Client: The target is a polymerase beta nucleotidyltransferase domain-containing protein, with this sequence: MSKADVKKIVKKYAKNLHKSDFPFSAIYLFGSHVTGKARKWSDIDVAVISNKLKGNKEKNILRLWQLRRDIDTRIEPLGFTVREFQNDEDPMVYEIRKTGIRIM

The starting nanobody, numbered sequentially along its chain, is: EVQLVESGGGLVQPGGSLRLSCAASGFTFEAYYMYWVRQAPGKGLEWVSEIKPFDGGTKYADSVEGRFTISRDNAKNTLYLQMNSLRPEDTAVYYCAKDKRSGRARTLEFLSRGQGTLVTVSS

Predicted structure:
């Protein structure tokens, strides 16, 4: 699967979040599909930056997983508030900011 | 408070099978990546398997892939490890674990784990 195909899938996911009243400030693609090491069955690692996660974080994380089902089940969402995504001491945030591709 | 209680360990001959269970409480189990990790005698902690939140996509260490199956029952807050075709090198204390930050663990140090259950594979 090409990087262009993966970006299309992530854009569809972003549109589904918007349509489903899940607001976001940004969406990043990261992980193996960015580094060129992806295989056909590799996860599509997606960071969702959204202050909706300030309230009832666990419920909203589950919502991100629910909303991938009709798009592509390889999508692996990780949710961050805007403030959490500013914390460069988090190794995951550092990786996404350094190597990720902003899709939305 | 978070509690993870492993069970199902024991003595088994090579080629045998065991099923480990982990009862989880004190957190929204379905929302977390869950892990099995193990520690063989005299060795460090080794990652064995991972299961994703919600619908349960799985990953395995190369040493166990094809022989072990991680699963979860979100209604019962229970994590499982089915271990088949056991080998002497699988002898270890097995721990159920979750990420301390409700995210996806990058290293073993970010995991909270239970007391463990001993699996001994010996002739």

Consultant: None of these binders has been made or assayed, so every structure and binding effect is a prediction.

Client: What happens with T28N and Y33E, both in the binder's CDR1?

Consultant: Predicted affinity decreases, so the start remains the working design. Binder T28 hydrogen-bonds to target E58, while Y33 lies against target W65 and hydrogen-bonds to target E76. The mutant cannot be placed reliably, so its contacts are unknown. Replacing a ring with a negative charge beside E76 is a plausible cause, but the edits are not separated.

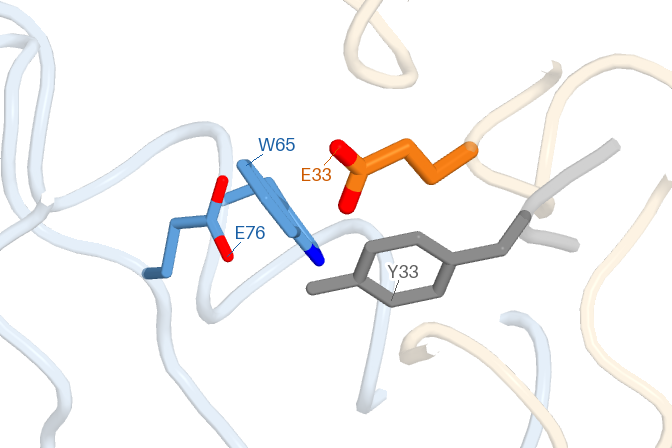
Y33E is shown with the old side chain in gray, the new one in orange, and target W65 and E76 in blue. Only one of the repeated predictions is pictured each time, with dashes for its possible hydrogen bonds; a bond that most other predictions lack is treated as absent in the text.

Client: How about A31N with Y33L?

Consultant: This pair also lowers predicted affinity, and leaves the binding geometry uncertain. Binder A31 rests against target E58 and L62, where asparagine would add a larger, polar group. Leucine at 33 is hydrophobic but cannot reproduce tyrosine's hydrogen bond to target E76. Either could matter.

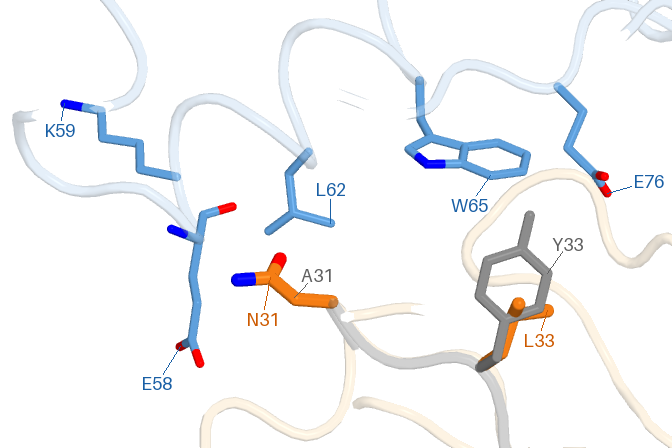
A31N and Y33L are laid onto the earlier design's pose, beside target E58, K59, L62, W65 and E76.

Client: And A31M together with R104N in CDR3?

Consultant: Predicted affinity decreases again, with no dependable model of the complex. Binder R104 forms salt bridges with target D45 and E76, which neutral asparagine cannot do. Methionine may also crowd the spot alanine occupies beside target E58 and L62.

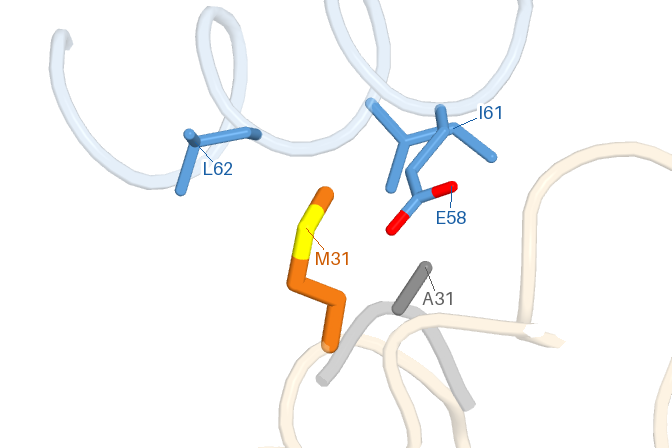
A31M is shown with target E58, I61 and L62.

Client: What do T28R and A31I do?

Consultant: Predicted affinity is about the same, and neither edit is kept. Binder R28 still touches target E58, with a backbone hydrogen bond in place of threonine's bond, but forms no salt bridge. I31 reaches target I61 as well as E58 and L62, and binder F110 meets target D90. Meanwhile binder E30, Y33 and K52 lose packing against target L62, E76 and W65, respectively, so gains and losses may cancel.

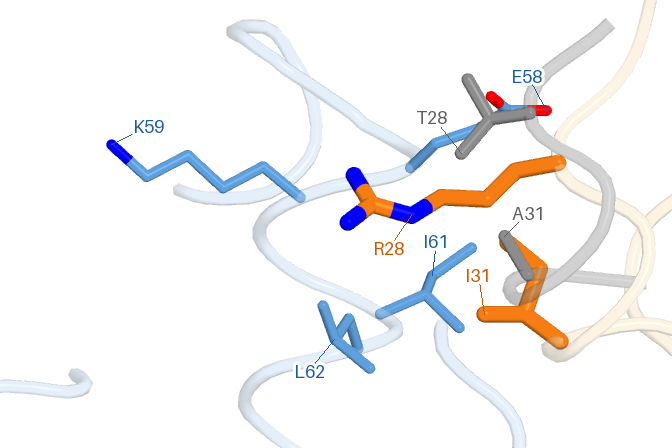
T28R and A31I appear beside target E58, K59, I61 and L62.

Client: What about E30Y with A105F?

Consultant: The mutant has lower predicted affinity and no trustworthy placement. Binder E30 in CDR1 leans on target L62, whereas A105 in CDR3 has no consistent partner. One of the bulky rings may fit poorly, but the contacts do not say which.

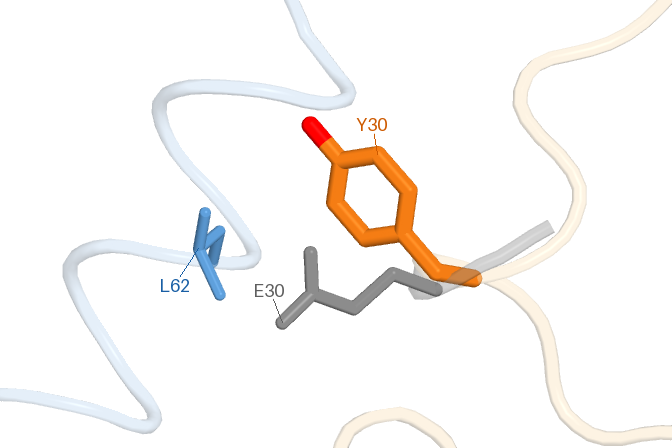
E30Y is drawn next to target L62.

Client: What does S102L do in CDR3?

Consultant: Predicted affinity increases greatly, and this mutant becomes the working design. Serine only grazes target I61, while leucine nestles against K57, E58 and I61 on a target helix. The binder shifts, and its R104 loses the salt bridge to target D45. Leucine probably more than repays that by covering I61 and the hydrocarbon stems of its charged neighbours, which also offer nonpolar surface.

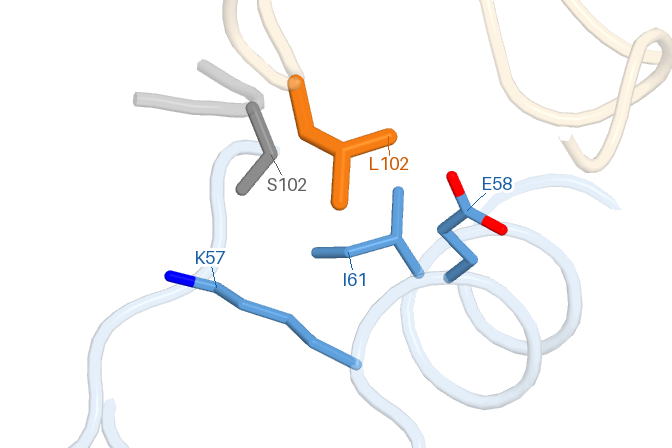
S102L is shown with target K57, E58 and I61.

Client: And adding A31V to that?

Consultant: Predicted affinity decreases, so alanine stays. In the working design, binder A31 only brushes target E58, I61 and L62. Valine presses on E58 and L62, and the binder moves. Its R101 gains bonds to target K57 and D90, and R104 regains target D45, but E30, K52 and F54 lose packing against target L62, W65 and Q66, respectively. The lost helix packing may be worth more than the new polar contacts.

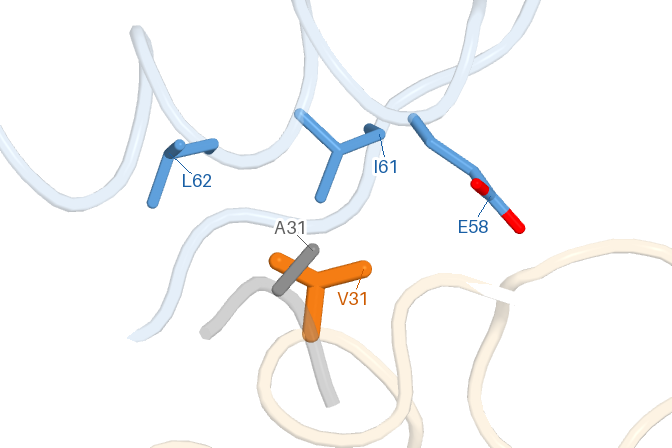
A31V appears with target E58, I61 and L62.

Client: In CDR2, how do K52Q and P53E fare?

Consultant: They bring a large decrease in predicted affinity, and no reliable binding arrangement emerges. Binder K52 forms salt bridges with target D43 and E76, despite sitting near the positive target R68, and both K52 and P53 lie against target W65. The pair removes a positive charge and adds a negative one near acidic residues, which probably hurts, and may also disturb the packing around the tryptophan.

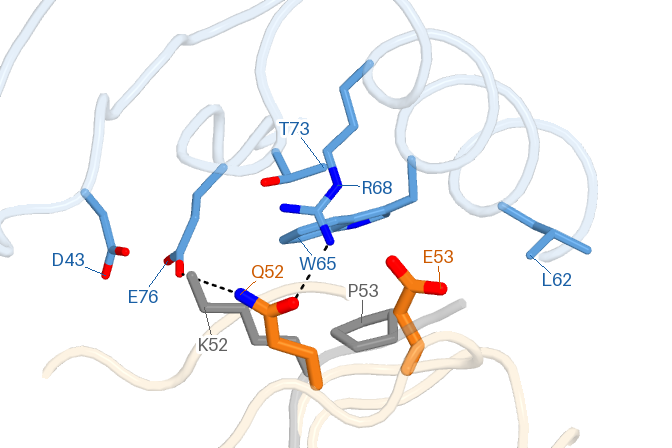
K52Q and P53E are shown among target D43, L62, W65, R68, T73 and E76.

Client: What about T107I in CDR3?

Consultant: Predicted affinity is essentially unchanged, and the working design keeps threonine. Neither side chain makes lasting contact with the target, so the extra hydrophobic surface apparently has nothing to cover.

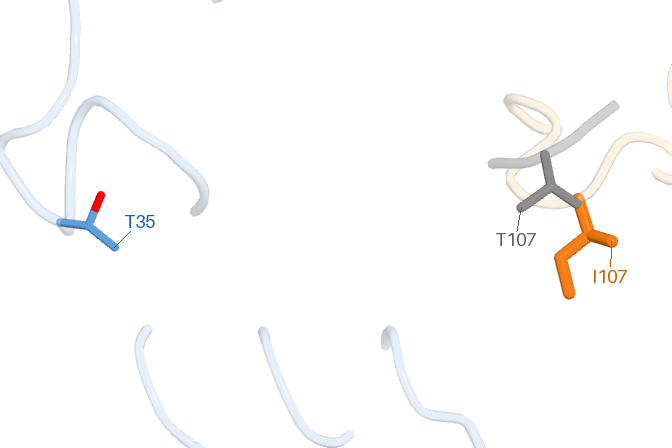
T107I is drawn with target T35.

Client: What comes of T28L with R106N?

Consultant: Predicted affinity increases, and both edits enter the working design. Binder L28 gives up one hydrogen bond to target E58 but keeps the backbone one, and extends its packing to target K59. N106 loses arginine's salt bridge to target E95 and finds no replacement, while binder R104 recovers target D45. Leucine's broader contact with the helix could explain the gain, though this pair cannot assign the credit.

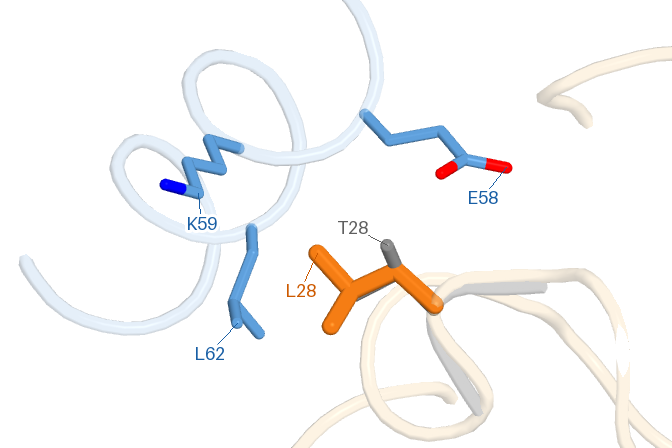
T28L is shown beside target E58, K59 and L62.

Client: And L28I with P53Y?

Consultant: Predicted affinity falls sharply, and the mutant has no convincing position on the target. Binder P53 sits against target W65, where tyrosine would add bulk and remove proline's constraint on the loop. Isoleucine branches closer to the backbone than leucine and might fit target E58 and K59 less well.

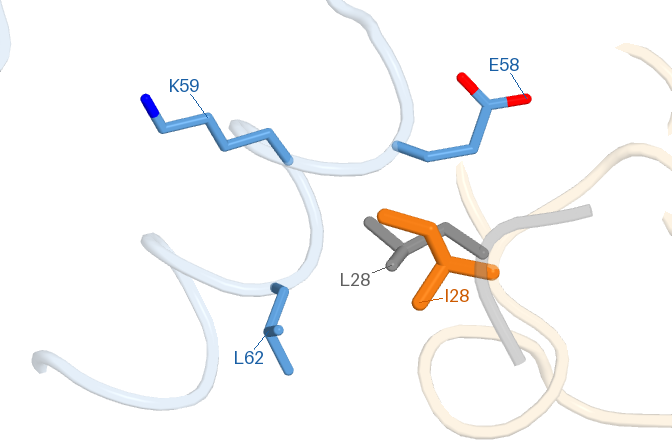
L28I appears next to target E58, K59 and L62.

Client: How does Y32F with R104G compare?

Consultant: There is a large decrease in predicted affinity, with the new contacts unresolved. Phenylalanine lacks the hydroxyl that binder Y32 can use to hydrogen-bond to target E58. Glycine removes R104's salt bridges to target D45 and E76, and may loosen CDR3. Both edits take partners away from acidic residues, so both may contribute.

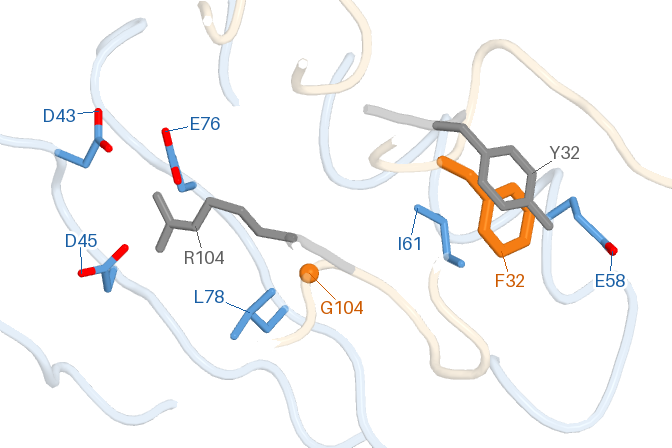
Y32F and R104G are shown with target D43, D45, E58, I61, E76 and L78.

Client: What if P53Y is paired with E30A?

Consultant: Predicted affinity again drops steeply, without a credible docked structure. Alanine shortens the binder side chain that meets target L62, and tyrosine replaces the proline against target W65. Both mutants carrying P53Y fare badly, which casts suspicion on it, although it never appears alone.

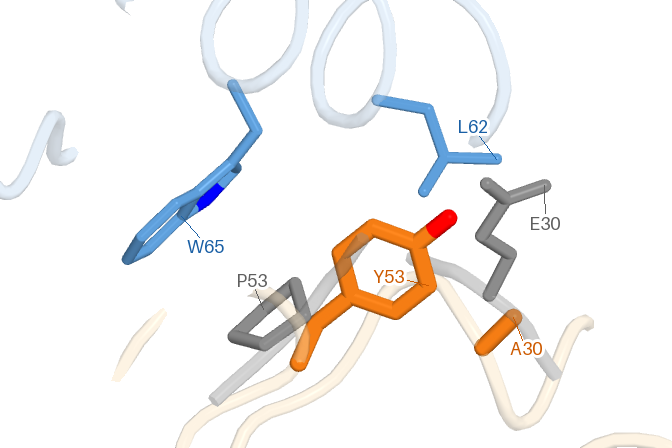
E30A and P53Y are drawn with target L62 and W65.

Client: And L28I with K52N?

Consultant: This mutant's predicted affinity is far lower, and its placement is uncertain. Asparagine is shorter than binder K52 and uncharged, so it cannot keep the salt bridges to target D43 and E76 and may miss target W65. That fits the result with K52Q, but L28I, beside target E58 and K59, also belongs to another poor pair.

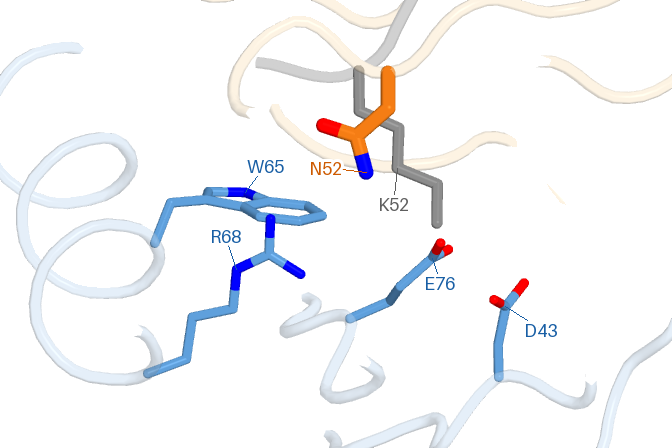
K52N is shown among target D43, W65, R68 and E76.

Client: What about L28T with E30Y?

Consultant: Predicted affinity decreases greatly, and the complex cannot be modelled with confidence. Going back to threonine may forfeit binder L28's contact with target K59, while tyrosine puts a ring where E30 meets target L62. Since earlier designs dock well with T28, and E30Y also fares poorly alongside A105F, tyrosine is the likelier problem.

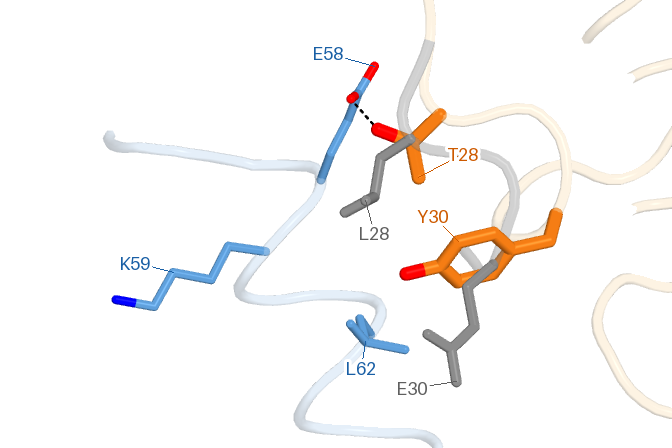
L28T and E30Y appear beside target E58, K59 and L62.

Client: What do G103R and N106R do in CDR3?

Consultant: They increase predicted affinity, and both join the working design. Binder G103 scarcely reaches L78 on a target strand, whereas arginine lies against it and forms a salt bridge with target D90. Restoring R106 brings back the bridge to target E95. In exchange, binder K52 loses its contacts with target E76, and R104 loses target D45. The added charge pairs and packing seem to outweigh this, though each arginine's share is unknown.

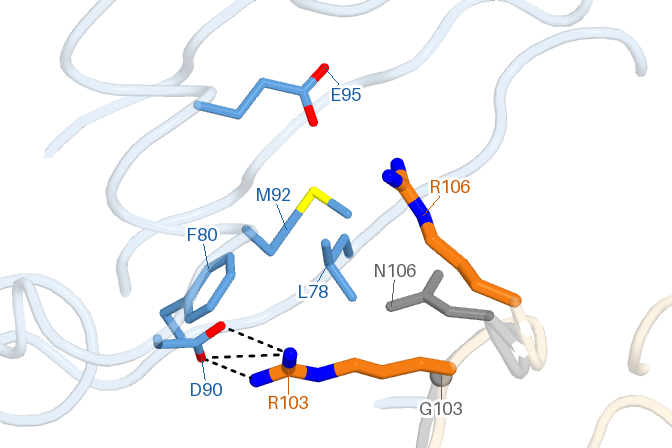
G103R and N106R are shown with target L78, F80, D90, M92 and E95.

Client: And Y32I with L102G?

Consultant: Predicted affinity decreases by a wide margin, so neither edit is kept. Binder I32 still touches target E58 but loses the hydrogen bond, and G102 loses leucine's hold on target K57, E58 and I61. Elsewhere, binder R103 slips off target L78 and R104 loses its bridge to target D43, although K52 regains target E76 and A31 meets E58. The earlier effect of S102L alone suggests that removing leucine accounts for much of the drop.

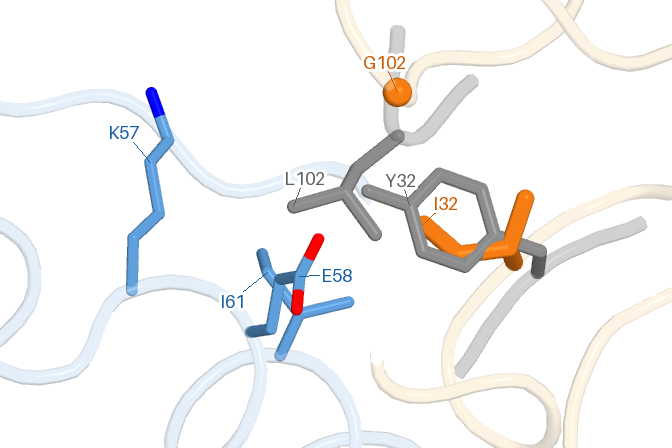
Y32I and L102G are drawn with target K57, E58 and I61.

Client: Which design comes out best overall?

Consultant: The one carrying T28L, S102L and G103R, with R106 back as it began. Its predicted affinity is far above the start's, and its interface is modelled with confidence. Its sequence is: EVQLVESGGGLVQPGGSLRLSCAASGFLFEAYYMYWVRQAPGKGLEWVSEIKPFDGGTKYADSVEGRFTISRDNAKNTLYLQMNSLRPEDTAVYYCAKDKRLRRARTLEFLSRGQGTLVTVSS

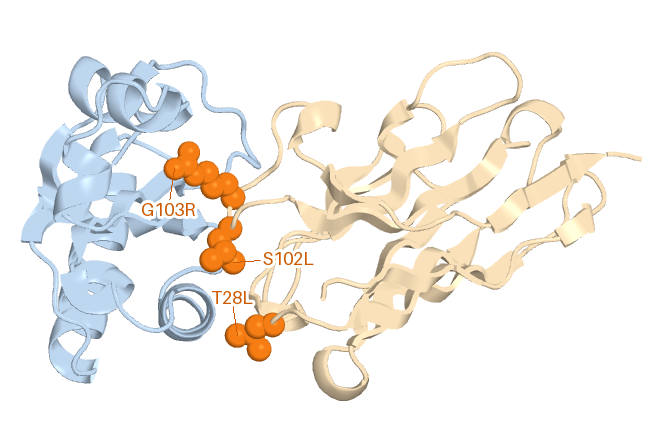
The whole final complex is shown with the target in pale blue, the binder in pale orange, and side chains that differ from the start as orange spheres.

Client: So what does this target want from a binder?

Consultant: The predictions favor nonpolar packing along the target's helical stretch from K57 to R69. The clearest case is leucine at binder position 102, against target K57, E58 and I61. Leucine also suits binder position 28, though that evidence comes from paired edits. Binder Y32 and Y33 combine packing with hydrogen bonds to target E58 and E76, and Y33, P53 and F54 gather around target W65.

They also favor long, positive side chains facing the target's acids, with binder K52 at D43, R104 at D43 and E76, R103 at D90 and R106 at E95. Binder D55 supplies the opposite pairing with target R68, though it and F54 are never varied.

They disfavor a small residue at binder position 102 and valine at 31. Judging only from paired edits, they also argue against neutralizing K52 or R104, replacing P53, Y32 or Y33, and putting tyrosine at 30. Hydrophobic bulk that does not reach the target, as at 107, brings no predicted benefit.